# Swapping CDR residues in a nanobody against a Pseudomonas DUF3077 protein

The starting design was a 119-residue nanobody modelled against a mostly helical face of a Pseudomonas DUF3077 domain-containing protein.

Target: MNNHDKAVHMIETEIATIPTTQFPVMAGSVCRMAVFLAHRLDAIVSTERDEYLKRIRALEMTRYVELLKGEAA

Starting nanobody: EVQLVESGGGLVQPGRSLTLSCAASGFTFRVWVMGWYRQAPGKQRELVAAISHLGTKYADSVKGRFTISRDNAKNSIYLQMNSLRPEDTALYYCARILDVNLPGGADYWGQGTQVTVSS

In silico complex, binder last:
Amino acid sequence: MNNHDKAVHMIETEIATIPTTQFPVMAGSVCRMAVFLAHRLDAIVSTERDEYLKRIRALEMTRYVELLKGEAA
Amino acid sequence: EVQLVESGGGLVQPGRSLTLSCAASGFTFRVWVMGWYRQAPGKQRELVAAISHLGTKYADSVKGRFTISRDNAKNSIYLQMNSLRPEDTALYYCARILDVNLPGGADYWGQGTQVTVSS
């Protein structure tokens, strides 16, 4: 598995935690750190980095709103 | 502008096969989870299949009959539907998925392609 595939696997594993976390802001920050690290190491390109950040923001906000409504998934 | 365009729907007899295609544009395709939902008249929309870097997921009712696949070079996903049954009749939507566990777990949807399975 090349470095791109390893980085994407790690990023996806962290993103998968967001829908059920009790701490969406912390989970989102962990995901963003993984994305920035992968980009700094040249394992993903800037267009991928920017798109992952969009996806993480959407997931984090969705979970944050869910918890504000008193729903624990 | 995110666009998802489905094709390949039609009228087929039970037991036959059909392949759906979805062409995506306006975003970095390989980053996102993609998949297919379907909605029959009078029913809630349901996930049929999803594909990500981590693997594939299928609804129980289609396992063993349907296969999702992805071509990142063509920004496309496909749904191979074998052994079609009348209960597979629905409007099939290509979707960019945020959460595979939710019936409305996508942020963008195509217009849908109709699949009708009848004698």

Numbering is sequential along each chain. In CDR1, Thr28, Arg30, Val31 and Trp32 covered target Glu48, Glu51, Tyr52, Lys54 and Arg55. In CDR2, His53 and Leu54 lay along target Asp5, Val8, His9 and Glu12. In CDR3, Arg96 formed a salt bridge with target Glu51, while Leu98 and Asp99 met target Ala58 and Pro19, respectively.

Every structure and every shift in binding here was computed, not measured.

## 1. V31A

Predicted binding after V31A was worse than that of the starting design. In CDR1, Val31 had touched target Glu48, Glu51 and Tyr52. Alanine kept Tyr52 and a backbone hydrogen bond to target Arg55 but seemed too short for the glutamates. Binder Arg96 also lost its salt bridge.

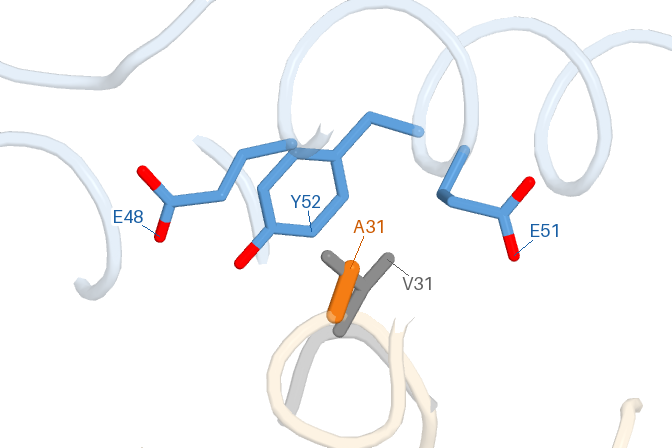
V31A near target Glu48, Glu51 and Tyr52, with the old side chain gray, the new one orange and target residues blue. Dashes in these pictures mark polar contacts in a single prediction; the discussion ignores those that don't recur across predictions.

## 2. R30H, V31K, L54A, D99M

This mutant was expected to bind far more weakly than the running best. It had no reliable bound position, so contacts couldn't single out a culprit. Removing the arginine that paired with target Glu48 was one plausible cost.

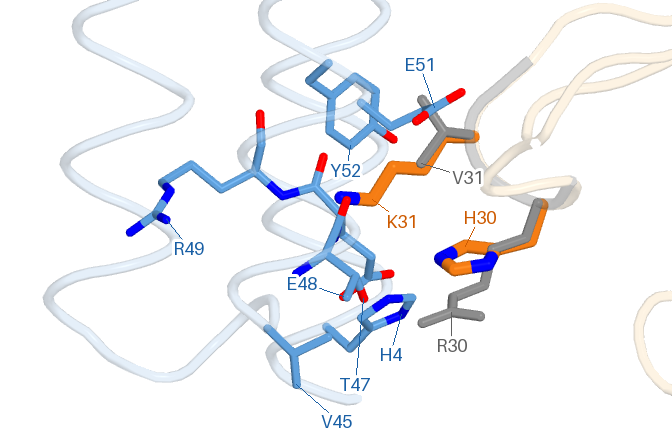
V31K and R30H laid onto the earlier pose, near target Glu48, Glu51 and Tyr52.

## 3. D99S, N101G

With these CDR3 swaps, the target was predicted to find the nanobody a tighter partner. Ser99 kept target Pro19 and added Leu59, while Gly101 only grazed Pro19. Binder Leu98 gained a backbone hydrogen bond to target Arg55, and binder Leu102 reached target Pro19 and Thr62. Smaller residues may have let the loop settle closer. This became the running best.

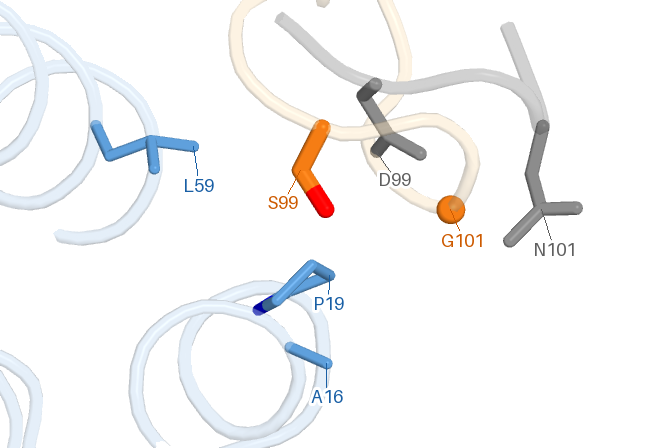
D99S and N101G near target Ala16, Pro19 and Leu59.

## 4. L102V

Computed binding after L102V fell below that of the running best. In CDR3, Leu102 had rested on target Pro19 and Thr62. Valine, a carbon shorter, apparently couldn't reach them and merely brushed target Glu66. Binder Arg96 lost its salt bridge too.

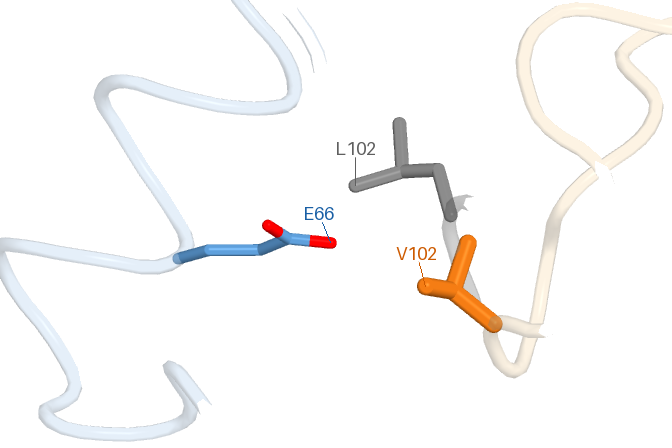
L102V near target Glu66, with the old binder laid onto the new pose.

## 5. L98H

For L98H, expected binding was far weaker than the running best's. Histidine kept this CDR3 position against target Ala58 and Leu59 and added Thr62, but the backbone hydrogen bond to target Arg55 disappeared. A polar ring probably suited this greasy patch less than leucine did.

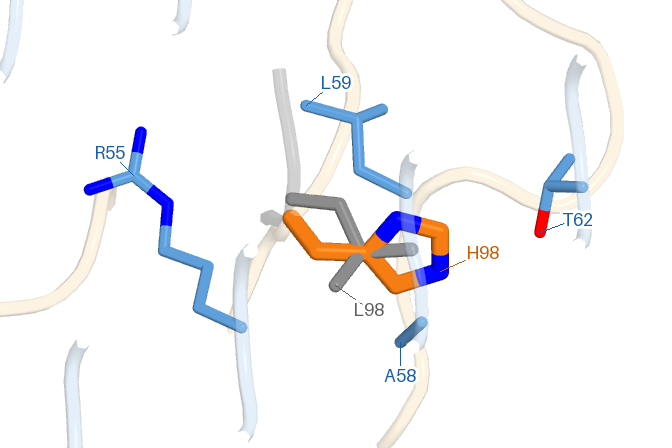
L98H near target Arg55, Ala58, Leu59 and Thr62.

## 6. L54V, L98I

Building in L54V and L98I made a looser predicted partner. Leu54 had leaned on target His9 and Glu12, whereas valine scarcely reached Glu12. Ile98 kept target Ala58 and Leu59 but lost the backbone bond to Arg55. Both replacements branch nearer the backbone than leucine, and either could have spoiled the fit.

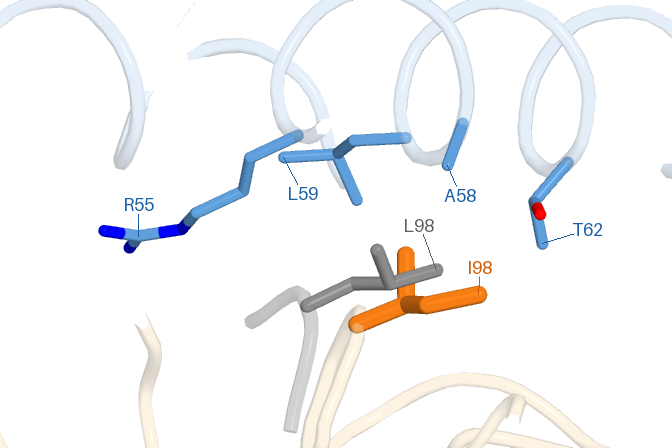
L98I near target Arg55, Ala58, Leu59 and Thr62.

## 7. H53Y, L102V

Modelled binding after H53Y and L102V was worse than the running best's. In CDR2, Tyr53 retained a hydrogen bond to the backbone of target Asp5, but its packing shifted from Asp5 to Glu12. Val102 had no lasting contact. Since L102V had already hurt alone, tyrosine's share was unclear.

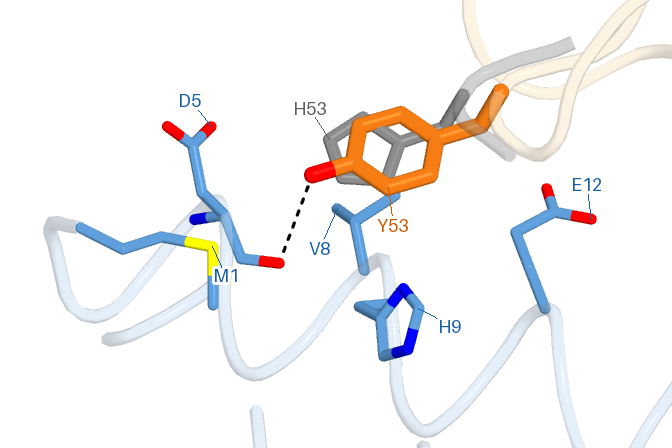
H53Y near target Asp5, Val8, His9 and Glu12.

## 8. F27Y, L54Y

The double tyrosine mutant was expected to bind more weakly than the running best. Binder position 27 still only skimmed target Glu51. Tyr54 added hydrogen bonds to target Thr13 and the His9 backbone, but binder His53 lost its packing against His9, and binder Thr28 its backbone bond to Glu51. Those losses may have outweighed the new bonds.

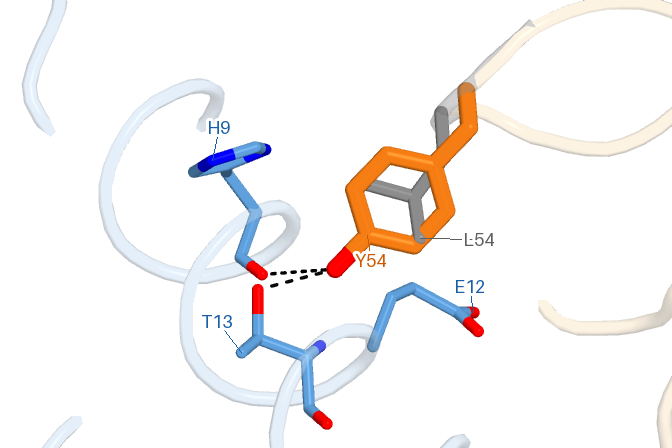
L54Y near target His9, Glu12 and Thr13.

## 9. V33Y

With V33Y, the target was predicted to find the nanobody a far looser partner. In CDR1, Val33 had sat just within reach of target Glu12 and Arg55. The mutant couldn't be placed convincingly, perhaps because an aromatic ring needed more room than this spot offered.

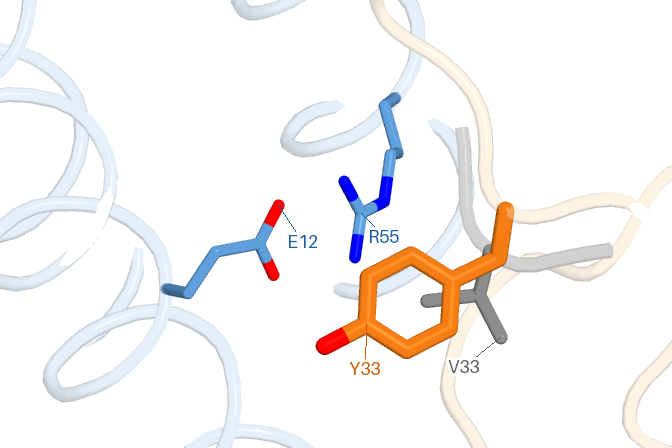
V33Y near target Glu12 and Arg55.

## 10. S99D

Predicted binding after S99D was worse than that of the running best. Aspartate lost target Leu59 and sat near the likewise negative Glu66. Binder Leu98's backbone bond and Leu102's packing also vanished. Because Gly101 remained, this reversion showed that serine mattered in this background, possibly by avoiding repulsion.

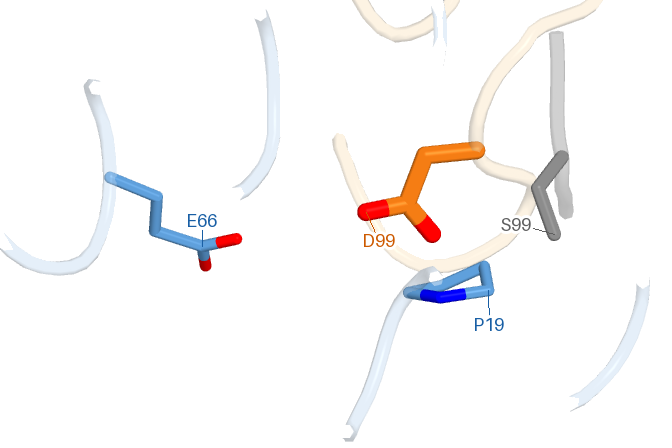
S99D near target Pro19 and Glu66, with the old binder laid onto the new pose.

## 11. F27P

For F27P, expected binding was stronger than the running best's. Phenylalanine had hardly met target Glu51, and proline held no contact, so the effect probably came through CDR1's shape. Binder Thr28 gained target Thr47 and Glu48, and binder Arg30 hydrogen-bonded to target His4, although Thr28 and its neighbour Val31 lost backbone bonds. Pro27 joined Ser99 and Gly101 in the running best.

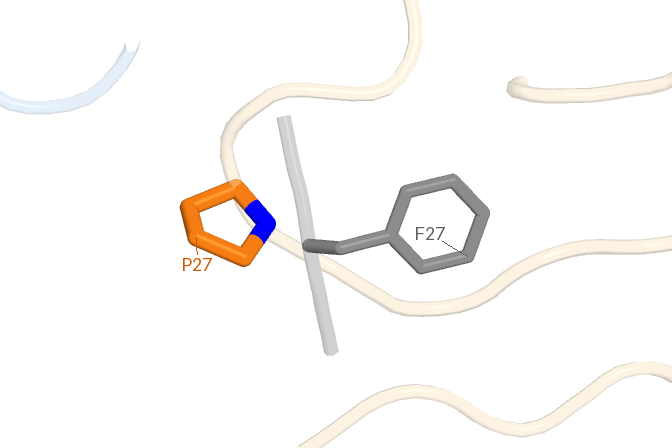
F27P, with the old binder laid onto the new pose and no target residue close enough to draw.

## 12. R30H, H53R, L98Y, S99M

Together these swaps made a much looser predicted partner, with no dependable pose. They replaced the residues bonding to target His4, Glu48, Asp5 and Arg55, altering all three loops at once, so blame couldn't be apportioned.

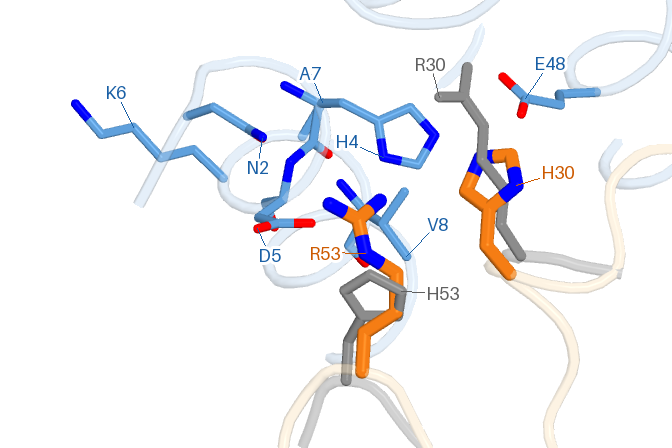
H53R and R30H laid onto the earlier pose, near target His4, Asp5, Val8 and Glu48.

## 13. H53Y, S99D

Computed binding after H53Y and S99D was far worse than the running best's. Tyr53 traded a hydrogen bond to target Asp5 for one to His9, and Asp99 bonded to target Thr62. Binder Arg30 lost its salt bridge, while binder Arg96 approached the target's positive Lys54, suggesting poorer charge pairing beyond the swapped sites.

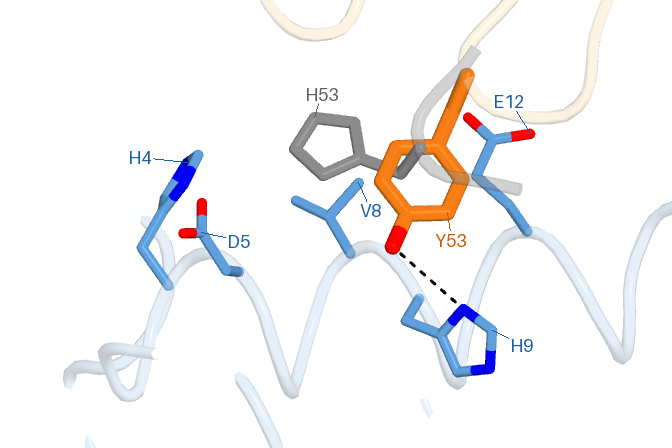
H53Y near target His4, Asp5, Val8, His9 and Glu12.

## 14. H53Y

H53Y alone was expected to bind far more weakly than the running best. His53 had hydrogen-bonded to target Asp5 and nestled against Asp5 and Val8. Tyrosine kept only Val8. The smaller histidine ring, which can donate or accept hydrogen bonds, apparently fitted this helix better.

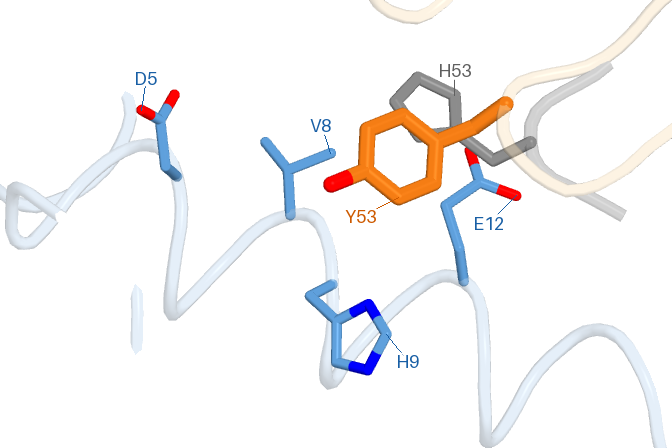
H53Y near target Asp5, Val8, His9 and Glu12, with the old binder laid onto the new pose.

## 15. L54F

With L54F, the target was predicted to find the nanobody a far looser partner. Phenylalanine touched target His9, Glu12 and Thr13 just as leucine had, but binder His53 lost its hydrogen bond to target Asp5. The ring may have nudged its neighbour, though the contacts hardly explained so large a drop.

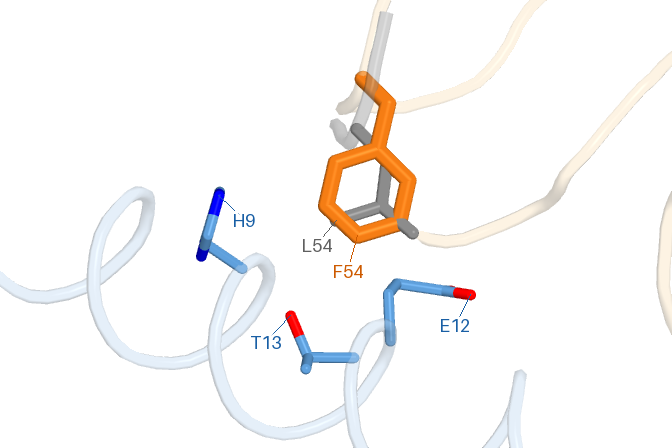
L54F near target His9, Glu12 and Thr13.

## 16. T28R, R30Y, L54H, S99R

Modelled binding after these swaps was far below the running best's, and no trustworthy pose emerged. Thr28 had fitted against target Thr47, Glu48 and Glu51, and binder Arg30 had paired with Glu48. Crowding the first site or removing the second's charge could have contributed, but neither was isolated.

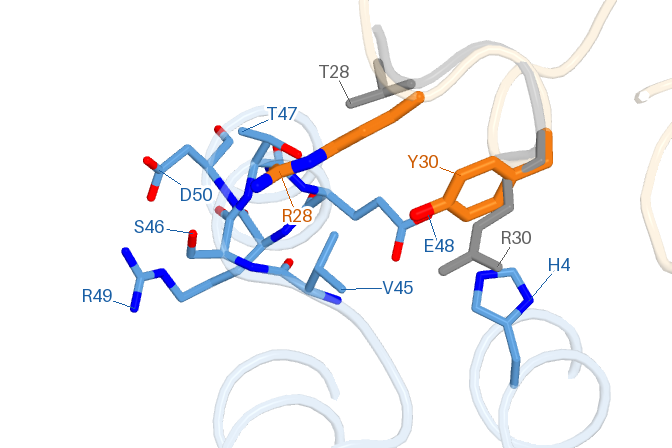
T28R and R30Y laid onto the earlier pose, near target His4, Thr47 and Glu48.

## 17. R30Q, H53W

For this pair, expected binding was far weaker than the running best's, and the complex's geometry was uncertain. Glutamine lacked the charge to pair with target Glu48, and tryptophan may have been too bulky beside target Asp5 and Val8.

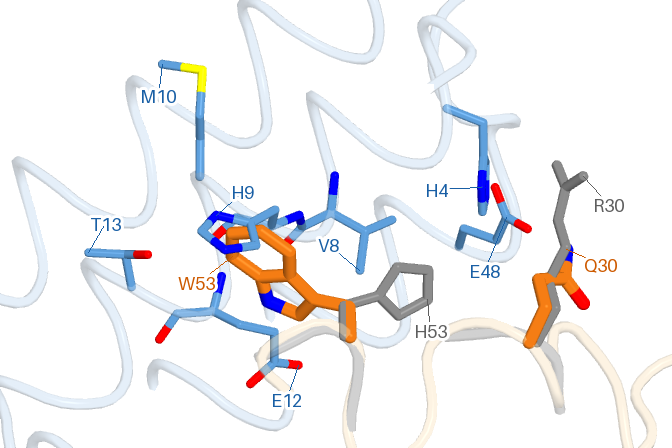
H53W and R30Q laid onto the earlier pose, near target His4, Val8, His9 and Glu48.

## 18. P27F, V33Q, L54F, S99D

Building in these swaps made a tighter predicted partner. Gln33 lay against target Arg55, which valine had only grazed, and Asp99 formed a salt bridge with that arginine despite sitting near target Glu12. Phe54 kept only Glu12, and Phe27 skimmed target Glu51. Binder Val31 regained its backbone bond to Arg55.

L54F and S99D had each hurt alone, and P27F undid an earlier gain, so context mattered. Better engagement of Arg55 was a plausible explanation, but V33Q was never tried alone. All four swaps went into the running best.

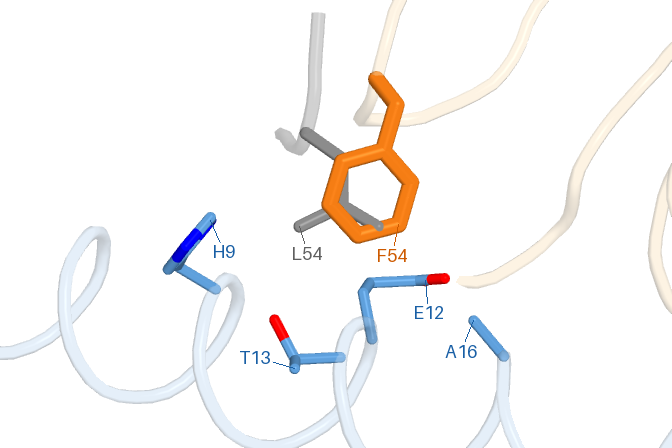
L54F near target His9, Glu12, Thr13 and Ala16.

## 19. F54Y, L98F

Predicted binding after F54Y and L98F was far worse than that of the running best. Tyr54 added hydrogen bonds to target Glu12 and Thr13, while Phe98 kept leucine's contacts and added target Thr62. The contacts didn't explain the drop, though strain or the cost of burying a hydroxyl might have contributed.

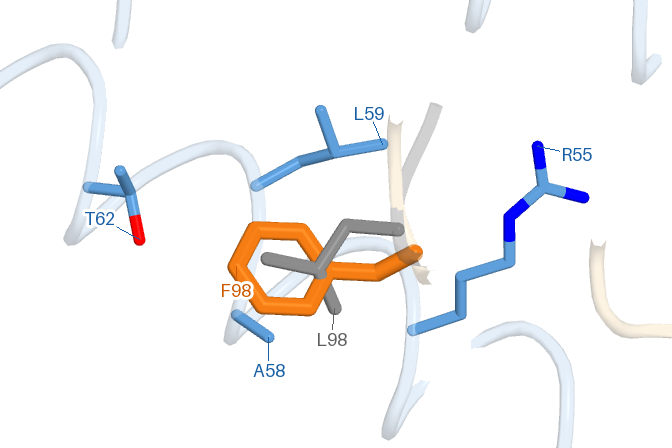
L98F near target Arg55, Ala58, Leu59 and Thr62.

## The final design and what the target wanted

Mutant 18 was the overall best, with a confidently modelled interface and far better predicted binding than the start. Its net swaps were V33Q, L54F and N101G.

Final nanobody: EVQLVESGGGLVQPGRSLTLSCAASGFTFRVWQMGWYRQAPGKQRELVAAISHFGTKYADSVKGRFTISRDNAKNSIYLQMNSLRPEDTALYYCARILDVGLPGGADYWGQGTQVTVSS

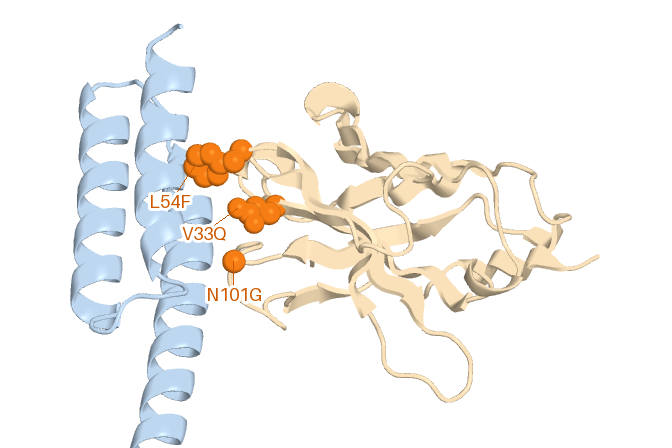
The final complex, with the target pale blue, the binder pale orange and side chains differing from the start as orange spheres.

The predictions favored positive charges at binder positions 30 and 96, facing target Glu48 and Glu51, with Thr28, Val31 and Trp32 packed alongside. The best design surrounded target Arg55 with packing from Trp32 and Gln33, backbone bonds from Val31 and Leu98, and a salt bridge from Asp99. Leucines were preferred at binder positions 98 and 102, over target Pro19, Ala58, Leu59 and Thr62, as was histidine at binder position 53, against the target's first helix.

Binder Phe54 and Asp99 were favored only in combination with Phe27 and Gln33; otherwise leucine and serine fared better. The predictions went against shortening Val31 or Leu102, tyrosine at 33 or 53, and every mutant that put a ring at 98 or replaced Arg30. Extra hydrogen bonds weren't enough either, since both Tyr54 mutants gained them and were still predicted to bind worse.